# Substitutions in a minibinder against an Hpt domain-containing protein

The target is an Hpt domain-containing protein from Eubacteriales.

Target sequence: MTIKQCYQAMGADFEEIFQRIPSEAMIRKFAVKFPEDKSFAELTKALEQGDVETAFRAAHTIKGLCLTLGFSHLTAPASELTELLRAGRLDGSEALYDQLAQAYNRTVELLRAVD

Starting binder sequence: SLEERREELRRLIEEAKRRAARVIEASGFDEDNPLVEELEDLVYRAGEADLEEEEGIDEAERLLKKIERVMEEIEAQ

In silico complex, binder last:
Amino acid sequence: MTIKQCYQAMGADFEEIFQRIPSEAMIRKFAVKFPEDKSFAELTKALEQGDVETAFRAAHTIKGLCLTLGFSHLTAPASELTELLRAGRLDGSEALYDQLAQAYNRTVELLRAVD
Amino acid sequence: SLEERREELRRLIEEAKRRAARVIEASGFDEDNPLVEELEDLVYRAGEADLEEEEGIDEAERLLKKIERVMEEIEAQ
């Protein structure tokens, strides 16, 4: 599929990112790197270990990537999780993580189908 | 202030993305041209900079200077 079709399938706004990066080819090159970033795996591991500081840094990195790439469907759960962890808290993080993980896994699956 | 630097850098990074896309398109170079690849990498790295950290602000400023030089080189071809 094209990168434009991929953005539509994941529920992101391709026109919004295109106004910031007016090159479909450049957006494609940037977006297909997202599955290669290890921050989501680091987030998962840190939360399992109760390592709030490491989990915060990983969530913060994921939030930044989502903003840069215009993955608006991920930005809200990533932001909420980042702020919870910034406060040093784990209460409620499981629900926010599950929401983020579901959207993340679908996003990665779609990006791997981009030509 | 630090907040003013952040806001200015956010604006400059967004402008750099738009300018880089236009410069590459105007160049007629293909996707595999080394200058195009370098420019795209620099723009990507600038967009990833963590502007909430002072180290990220410094990195973004360095990357923006490199972006300007590579765009000038592409335009001189």

All structures and effects on binding are computed from a model's assessment of the interface, not measured.

## Mutant 1

Binder glutamate 40 changes to alanine and glutamate 48 to leucine. In the starting design, the first baseline, Glu40 forms a salt bridge with target Lys29, and Glu48 lies near the similarly charged target Asp37.

The mutant underperforms in silico and has no reliable bound structure. Losing the salt bridge is a plausible cost, but the two substitutions are not separated here.

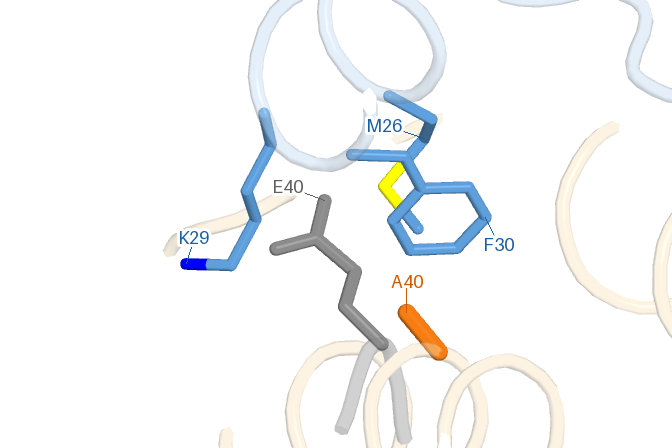
Binder glutamate 40 to alanine beside target Met26, Lys29 and Phe30, with the old side chain gray, the new one orange and target residues blue. Throughout, dashed lines are the polar contacts of just the one model drawn; the text follows the consensus of the predictions, so the two can differ.

## Mutant 2

The substitution is tyrosine 44 to phenylalanine, in the binder's second helix, where Tyr44 rests against target Phe30 and Lys33.

Binding is predicted to be weaker, and the binder's placement becomes uncertain. Phenylalanine retains the ring, so the hydroxyl appears to matter, although the contacts reveal no specific partner for it.

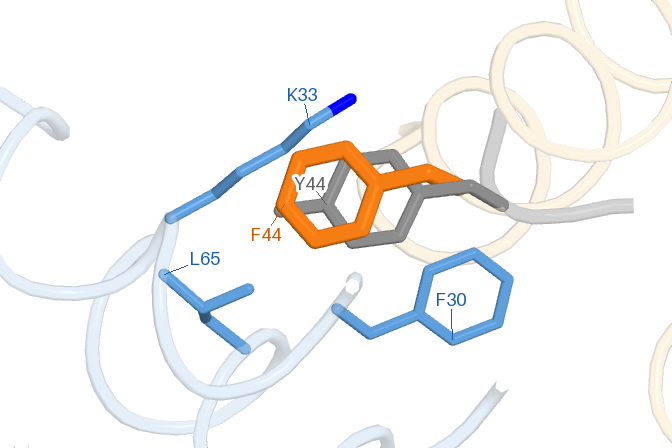
Binder tyrosine 44 to phenylalanine, with target Phe30, Lys33 and Leu65.

## Mutant 3

Binder glutamate 31 changes to arginine and tyrosine 44 to leucine. Glu31, in a loop, makes a salt bridge with target Arg28 and a backbone hydrogen bond with target Lys29. Tyr44 contacts target Phe30 and Lys33.

This pair underperforms the baseline in silico, leaving no dependable complex to inspect. Repulsion from target Arg28, loss of aromatic packing or both could be responsible.

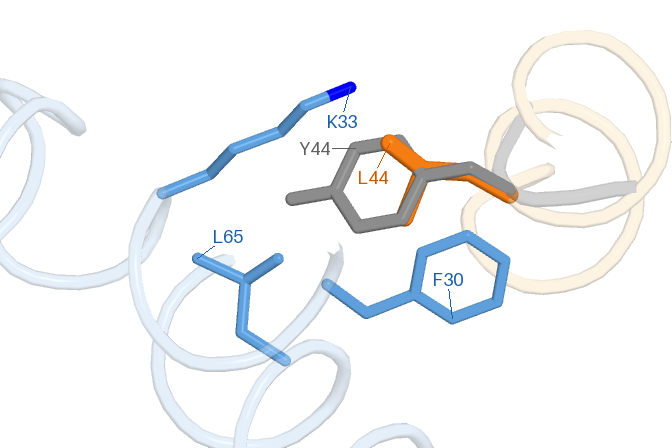
Binder tyrosine 44 to leucine, overlaid on the baseline pose, with target Phe30, Lys33 and Leu65.

## Mutant 4

Alanine 21 changes to valine in the binder's first helix, and glutamate 38 to arginine in its second. Ala21 touches target Pro22 and Met26, whereas Glu38 has no consistent partner on the target.

The mutant is predicted to bind far more tightly and becomes the baseline. Val21 keeps the alanine's contacts and also reaches target Ser23, while binder Asp50 gains a hydrogen bond to target His60. A slightly larger nonpolar side chain probably fits this site more snugly. Arg38 stays off the interface, though an indirect contribution cannot be excluded.

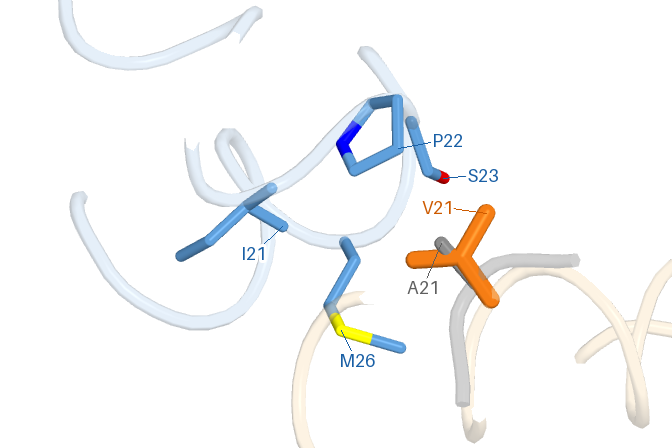
Binder alanine 21 to valine, with target Ile21, Pro22, Ser23 and Met26.

## Mutant 5

In the binder's second helix, tyrosine 44 changes to tryptophan and glycine 47 to tyrosine. Tyr44 lies against target Phe30 and Lys33, and Gly47 makes a backbone hydrogen bond to target Thr68.

Predicted binding is far weaker, with no trustworthy bound arrangement. Glycine lets a helix approach its partner closely, so added bulk here or one turn away may hold the surfaces apart.

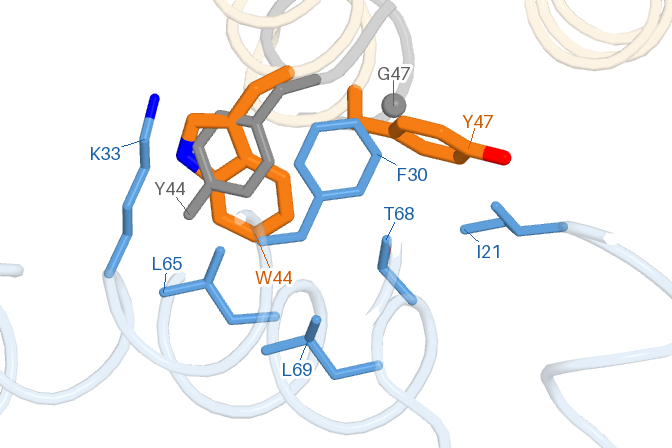
Binder tyrosine 44 to tryptophan and glycine 47 to tyrosine, with target residues including Phe30, Lys33, Leu65 and Thr68.

## Mutant 6

Binder tyrosine 44 changes to glutamate, replacing the ring that contacts target Phe30 and Lys33.

The mutant underperforms in silico by a wide margin, and its position on the target is unresolved. A carboxylate could in principle pair with the lysine, but it likely cannot replace aromatic packing and is costly to bury beside phenylalanine.

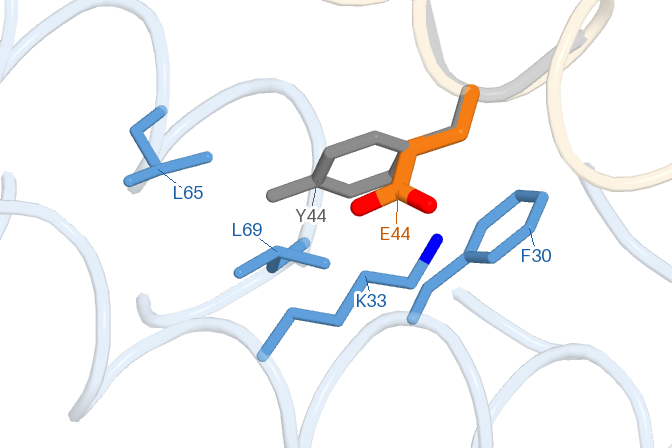
Binder tyrosine 44 to glutamate, overlaid on the baseline pose, with target Phe30, Lys33, Leu65 and Leu69.

## Mutant 7

Lysine 17 changes to arginine in the binder's first helix. Lys17 touches target Ile21 and sits near the positive charge of target Arg20.

The mutant is predicted to bind more weakly. Arg17 has the same neighbors, so the contacts alone do not explain the difference. Its larger charged group may be harder to accommodate beside another arginine.

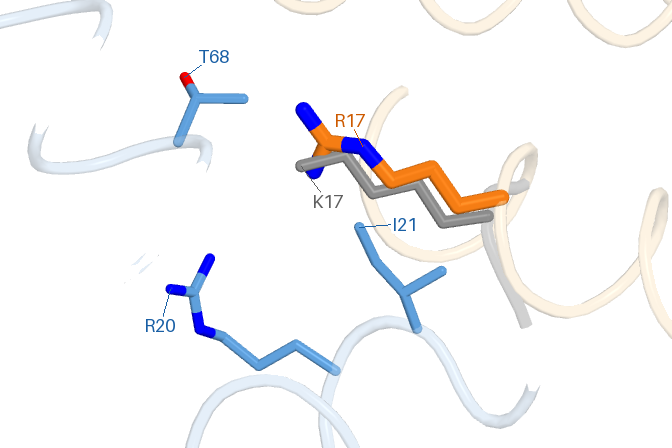
Binder lysine 17 to arginine, with target Arg20, Ile21 and Thr68.

## Mutant 8

Glutamate 7 changes to arginine and lysine 17 to alanine, both in the binder's first helix. Glu7 makes no lasting target contact, while Lys17 lies beside target Arg20 and Ile21.

The mutant outperforms the baseline in silico, and both substitutions carry forward. Ala17 only grazes target Arg20 and Ile21, and Arg7 finds no stable partner. Relief of charge repulsion may outweigh the lost packing, although neither substitution is tested alone.

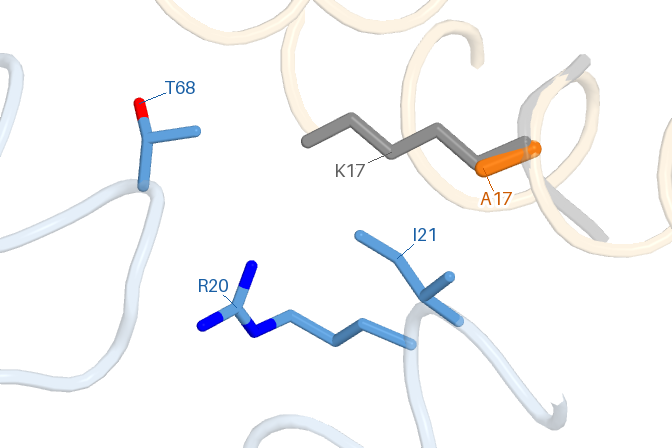
Binder lysine 17 to alanine, with target Arg20, Ile21 and Thr68.

## Mutant 9

Binder glutamate 14 changes to arginine and aspartate 50 to threonine. Glu14, in the first helix, leans on target Arg20. Asp50, in a loop, touches target His60 and hydrogen-bonds to it.

Much weaker binding is predicted. Both new residues still touch those partners, but Thr50 lacks the hydrogen bond and Arg14 brings a positive side chain to target Arg20. Either change could account for the decline.

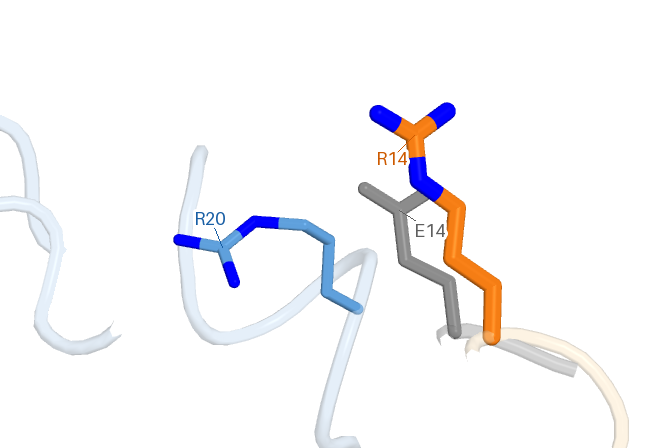
Binder glutamate 14 to arginine, with target Arg20.

## Mutant 10

Binder glutamate 40 changes to glutamine and glutamate 52 to aspartate. In this baseline, Glu40 touches target Met26 and forms a salt bridge with Lys29. From a loop, Glu52 hydrogen-bonds to target His60 and forms salt bridges with target Lys63 and Arg86.

In silico, the pair underperforms. Gln40 preserves the packing but trades its salt bridge for a hydrogen bond, and Asp52 scarcely reaches target Lys63. Binder Glu31 also loses a salt bridge to target Lys29. These losses suggest that charge at binder position 40, reach at position 52 or both matter.

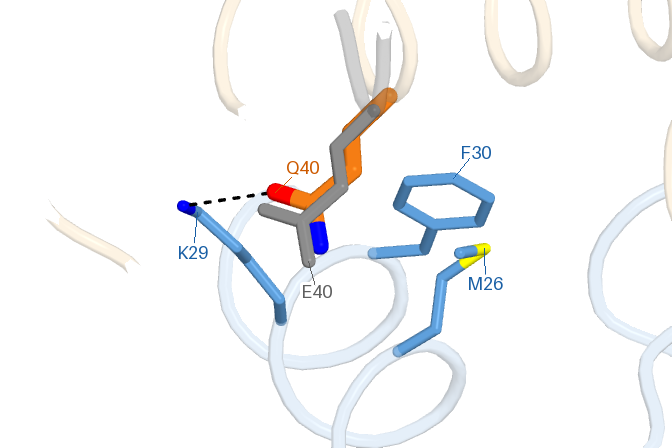
Binder glutamate 40 to glutamine, with target Met26, Lys29 and Phe30.

## Mutant 11

Binder glutamate 52 changes to arginine, reversing the charge that faces target His60, Lys63 and Arg86.

The mutant is predicted to bind far more weakly. The hydrogen bond and salt bridges disappear, and Arg52 sits close to target Lys63 and Arg86. Attraction to this basic patch has most likely turned into repulsion.

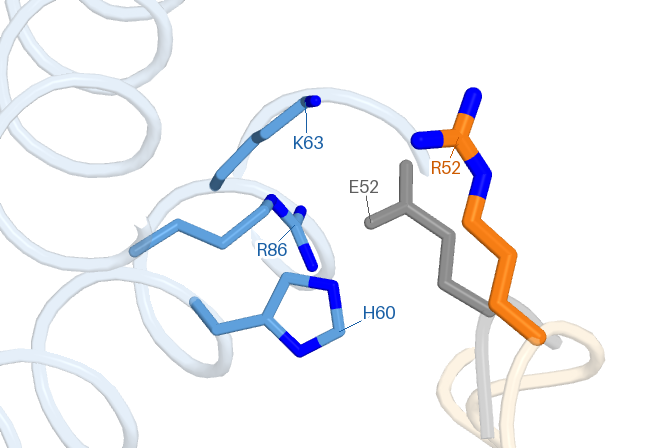
Binder glutamate 52 to arginine, with target His60, Lys63 and Arg86.

## Mutant 12

The substitution is binder glutamate 52 to histidine, again replacing the partner of target His60, Lys63 and Arg86.

It underperforms in silico, and His52 makes no persistent target contact. A mostly neutral histidine would forfeit the salt bridges without adding repulsion, which fits a smaller penalty than that of arginine.

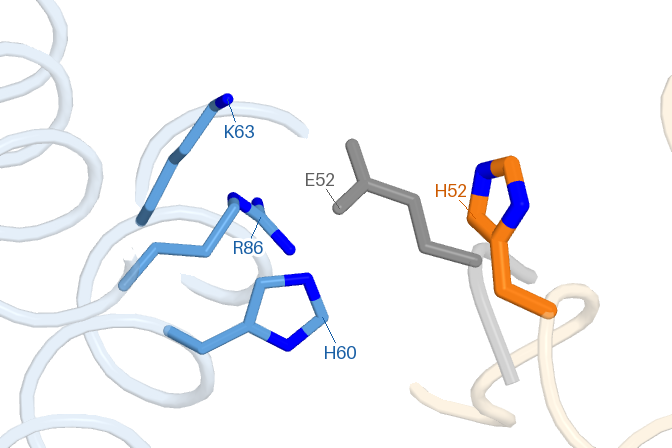
Binder glutamate 52 to histidine, with target His60, Lys63 and Arg86.

## Mutant 13

In the binder's first helix, glutamate 14 changes to tyrosine and glutamate 25 to isoleucine. Glu14 contacts target Arg20, and Glu25 just brushes target Pro22.

The prediction is for much weaker binding, without a well-defined complex. Target Arg20 may prefer an acidic neighbor to a bulky ring, but the isoleucine's share is unknown.

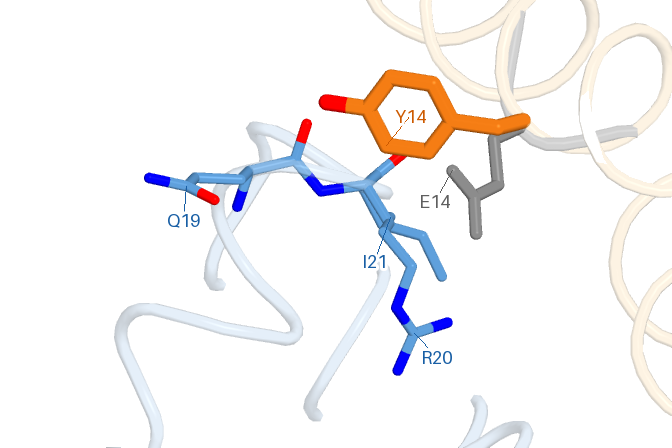
Binder glutamate 14 to tyrosine, overlaid on the baseline pose, with target Gln19, Arg20 and Ile21.

## Mutant 14

Binder glutamate 14 changes to tryptophan and valine 21 to tryptophan. Glu14 lies along target Arg20, while Val21 nestles against target Pro22, Ser23 and Met26.

This mutant underperforms heavily in silico and cannot be placed reliably. Two large rings on one helix face probably crowd the target's loop and the helix ends flanking it.

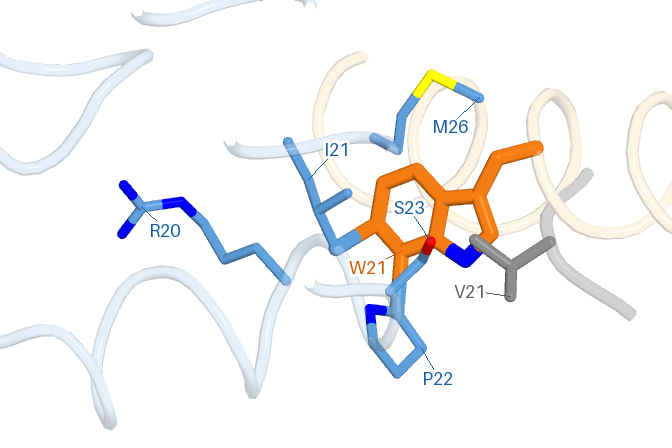
Binder valine 21 to tryptophan, with target Arg20, Ile21, Pro22, Ser23 and Met26.

## Mutant 15

Binder arginine 10 changes to lysine and glutamate 40 to phenylalanine. Arg10, in the first helix, has no regular target contact. Glu40 touches target Met26 and pairs with target Lys29.

Binding is predicted to be far weaker, and the new contacts cannot be assigned. Phenylalanine is the likelier cause, since it adds bulk and cannot form the salt bridge, but the pairing leaves this unproven.

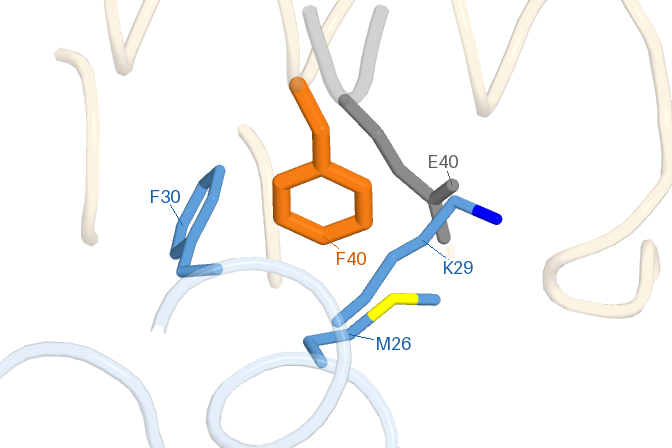
Binder glutamate 40 to phenylalanine, with target Met26, Lys29 and Phe30.

## Mutant 16

Binder valine 21 changes to phenylalanine and glutamate 48 to leucine. Val21 contacts target Pro22, Ser23 and Met26. Glu48 rests on target Leu65, close to the negative charge of target Asp37.

The combination greatly underperforms in silico. Phe21 retains target Pro22 and Ser23 but loses Met26, while Leu48 contacts target Leu65 and Thr68. The ring may be too large to settle where valine does.

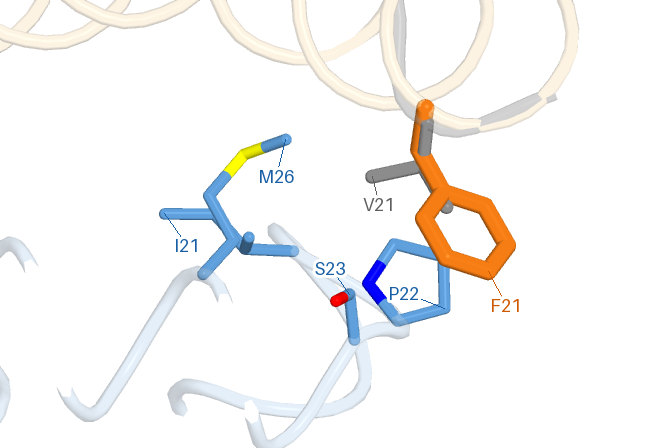
Binder valine 21 to phenylalanine, with target Ile21, Pro22, Ser23 and Met26.

## Mutant 17

Binder glutamate 40 changes to aspartate, shortening the side chain that meets target Met26 and Lys29.

The mutant is predicted to bind much more weakly, and its bound geometry is uncertain. Because the charge is unchanged, glutamate's extra methylene probably supplies the reach needed for packing and the salt bridge.

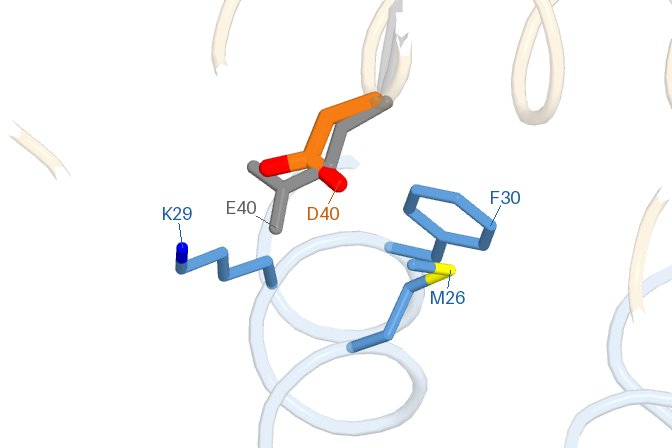
Binder glutamate 40 to aspartate, overlaid on the baseline pose, with target Met26, Lys29 and Phe30.

## Mutant 18

Glutamate 48 changes to leucine on its own, in the binder's second helix. Glu48 touches target Leu65 and lies near target Asp37.

The mutant outperforms the baseline in silico by a wide margin and replaces it. Leu48 lies against target Leu65 and Thr68, likely improving nonpolar packing while removing repulsion from target Asp37. This implicates Phe21 in the decline of mutant 16 and, less directly because the baseline differs, Ala40 in that of mutant 1.

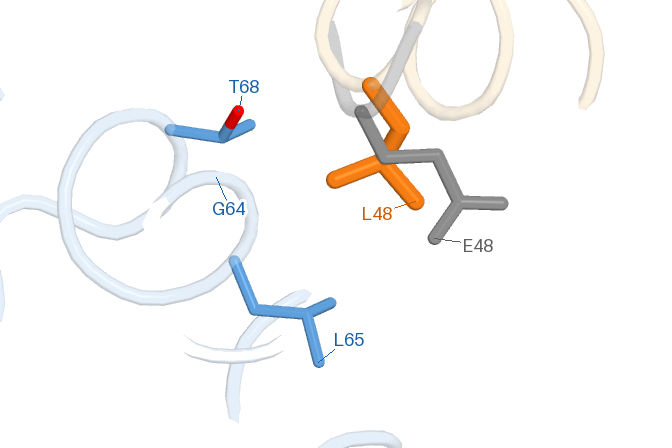
Binder glutamate 48 to leucine, with target Gly64, Leu65 and Thr68.

## Mutant 19

Binder glutamate 14 changes to serine and glutamate 25 to isoleucine. Glu14 rests against target Arg20, and Glu25 makes only glancing contact with target Pro22.

Weaker binding is predicted, so the baseline stands. Ser14 hardly reaches target Arg20, and Ile25 has no consistent target contact. Reduced packing and lost negative charge near that arginine are plausible causes, though neither substitution is isolated.

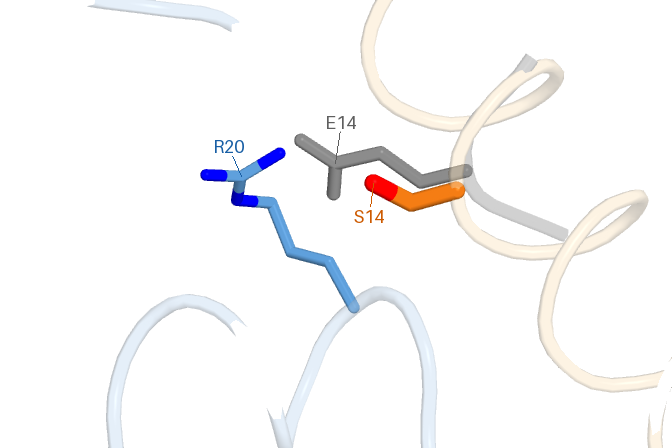
Binder glutamate 14 to serine, with target Arg20.

## Final design and interface preferences

Mutant 18 is the best design overall, predicted to bind far more tightly than the starting binder and with a confidently modelled interface. It carries glutamate 7 to arginine, lysine 17 to alanine, alanine 21 to valine, glutamate 38 to arginine and glutamate 48 to leucine.

Final binder sequence: SLEERRRELRRLIEEAARRAVRVIEASGFDEDNPLVERLEDLVYRAGLADLEEEEGIDEAERLLKKIERVMEEIEAQ

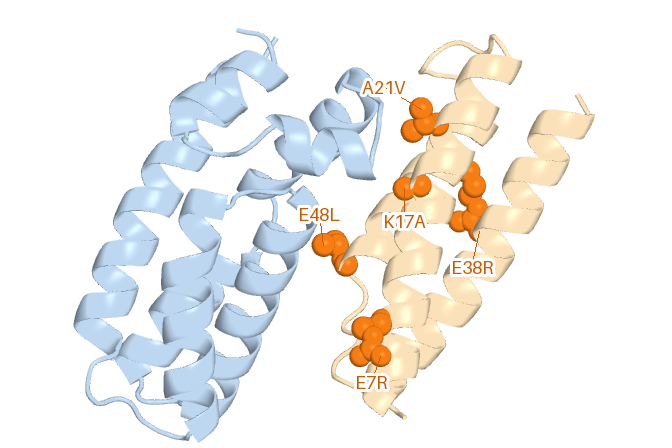
The final complex, with the target pale blue, the binder pale orange and side chains that differ from the start shown as orange spheres.

The predictions favor a closely fitted, largely nonpolar center. On the binder, this means a compact valine at position 21 against target Pro22, Ser23 and Met26, and leucine at 48 against target Leu65 and Thr68. Binder Val43 and Tyr44 cover target Phe30, with tyrosine preferred even to phenylalanine, and binder Gly47 makes a backbone hydrogen bond to target Thr68.

Around this center, the predictions favor acidic binder residues. Glu31 pairs with target Arg28 and Lys29, Glu40 with target Lys29, and Glu52 with target Arg86, while Glu14 lies against target Arg20 and Asp50 hydrogen-bonds to target His60. Single substitutions support glutamate at binder positions 40 and 52, whereas the evidence at 14, 31 and 50 comes only from paired changes.

The predictions disfavor positive charge facing target Arg20, Lys63 or Arg86, large rings at binder position 21, a shorter acid at 40, and negative charge at 44 or 48.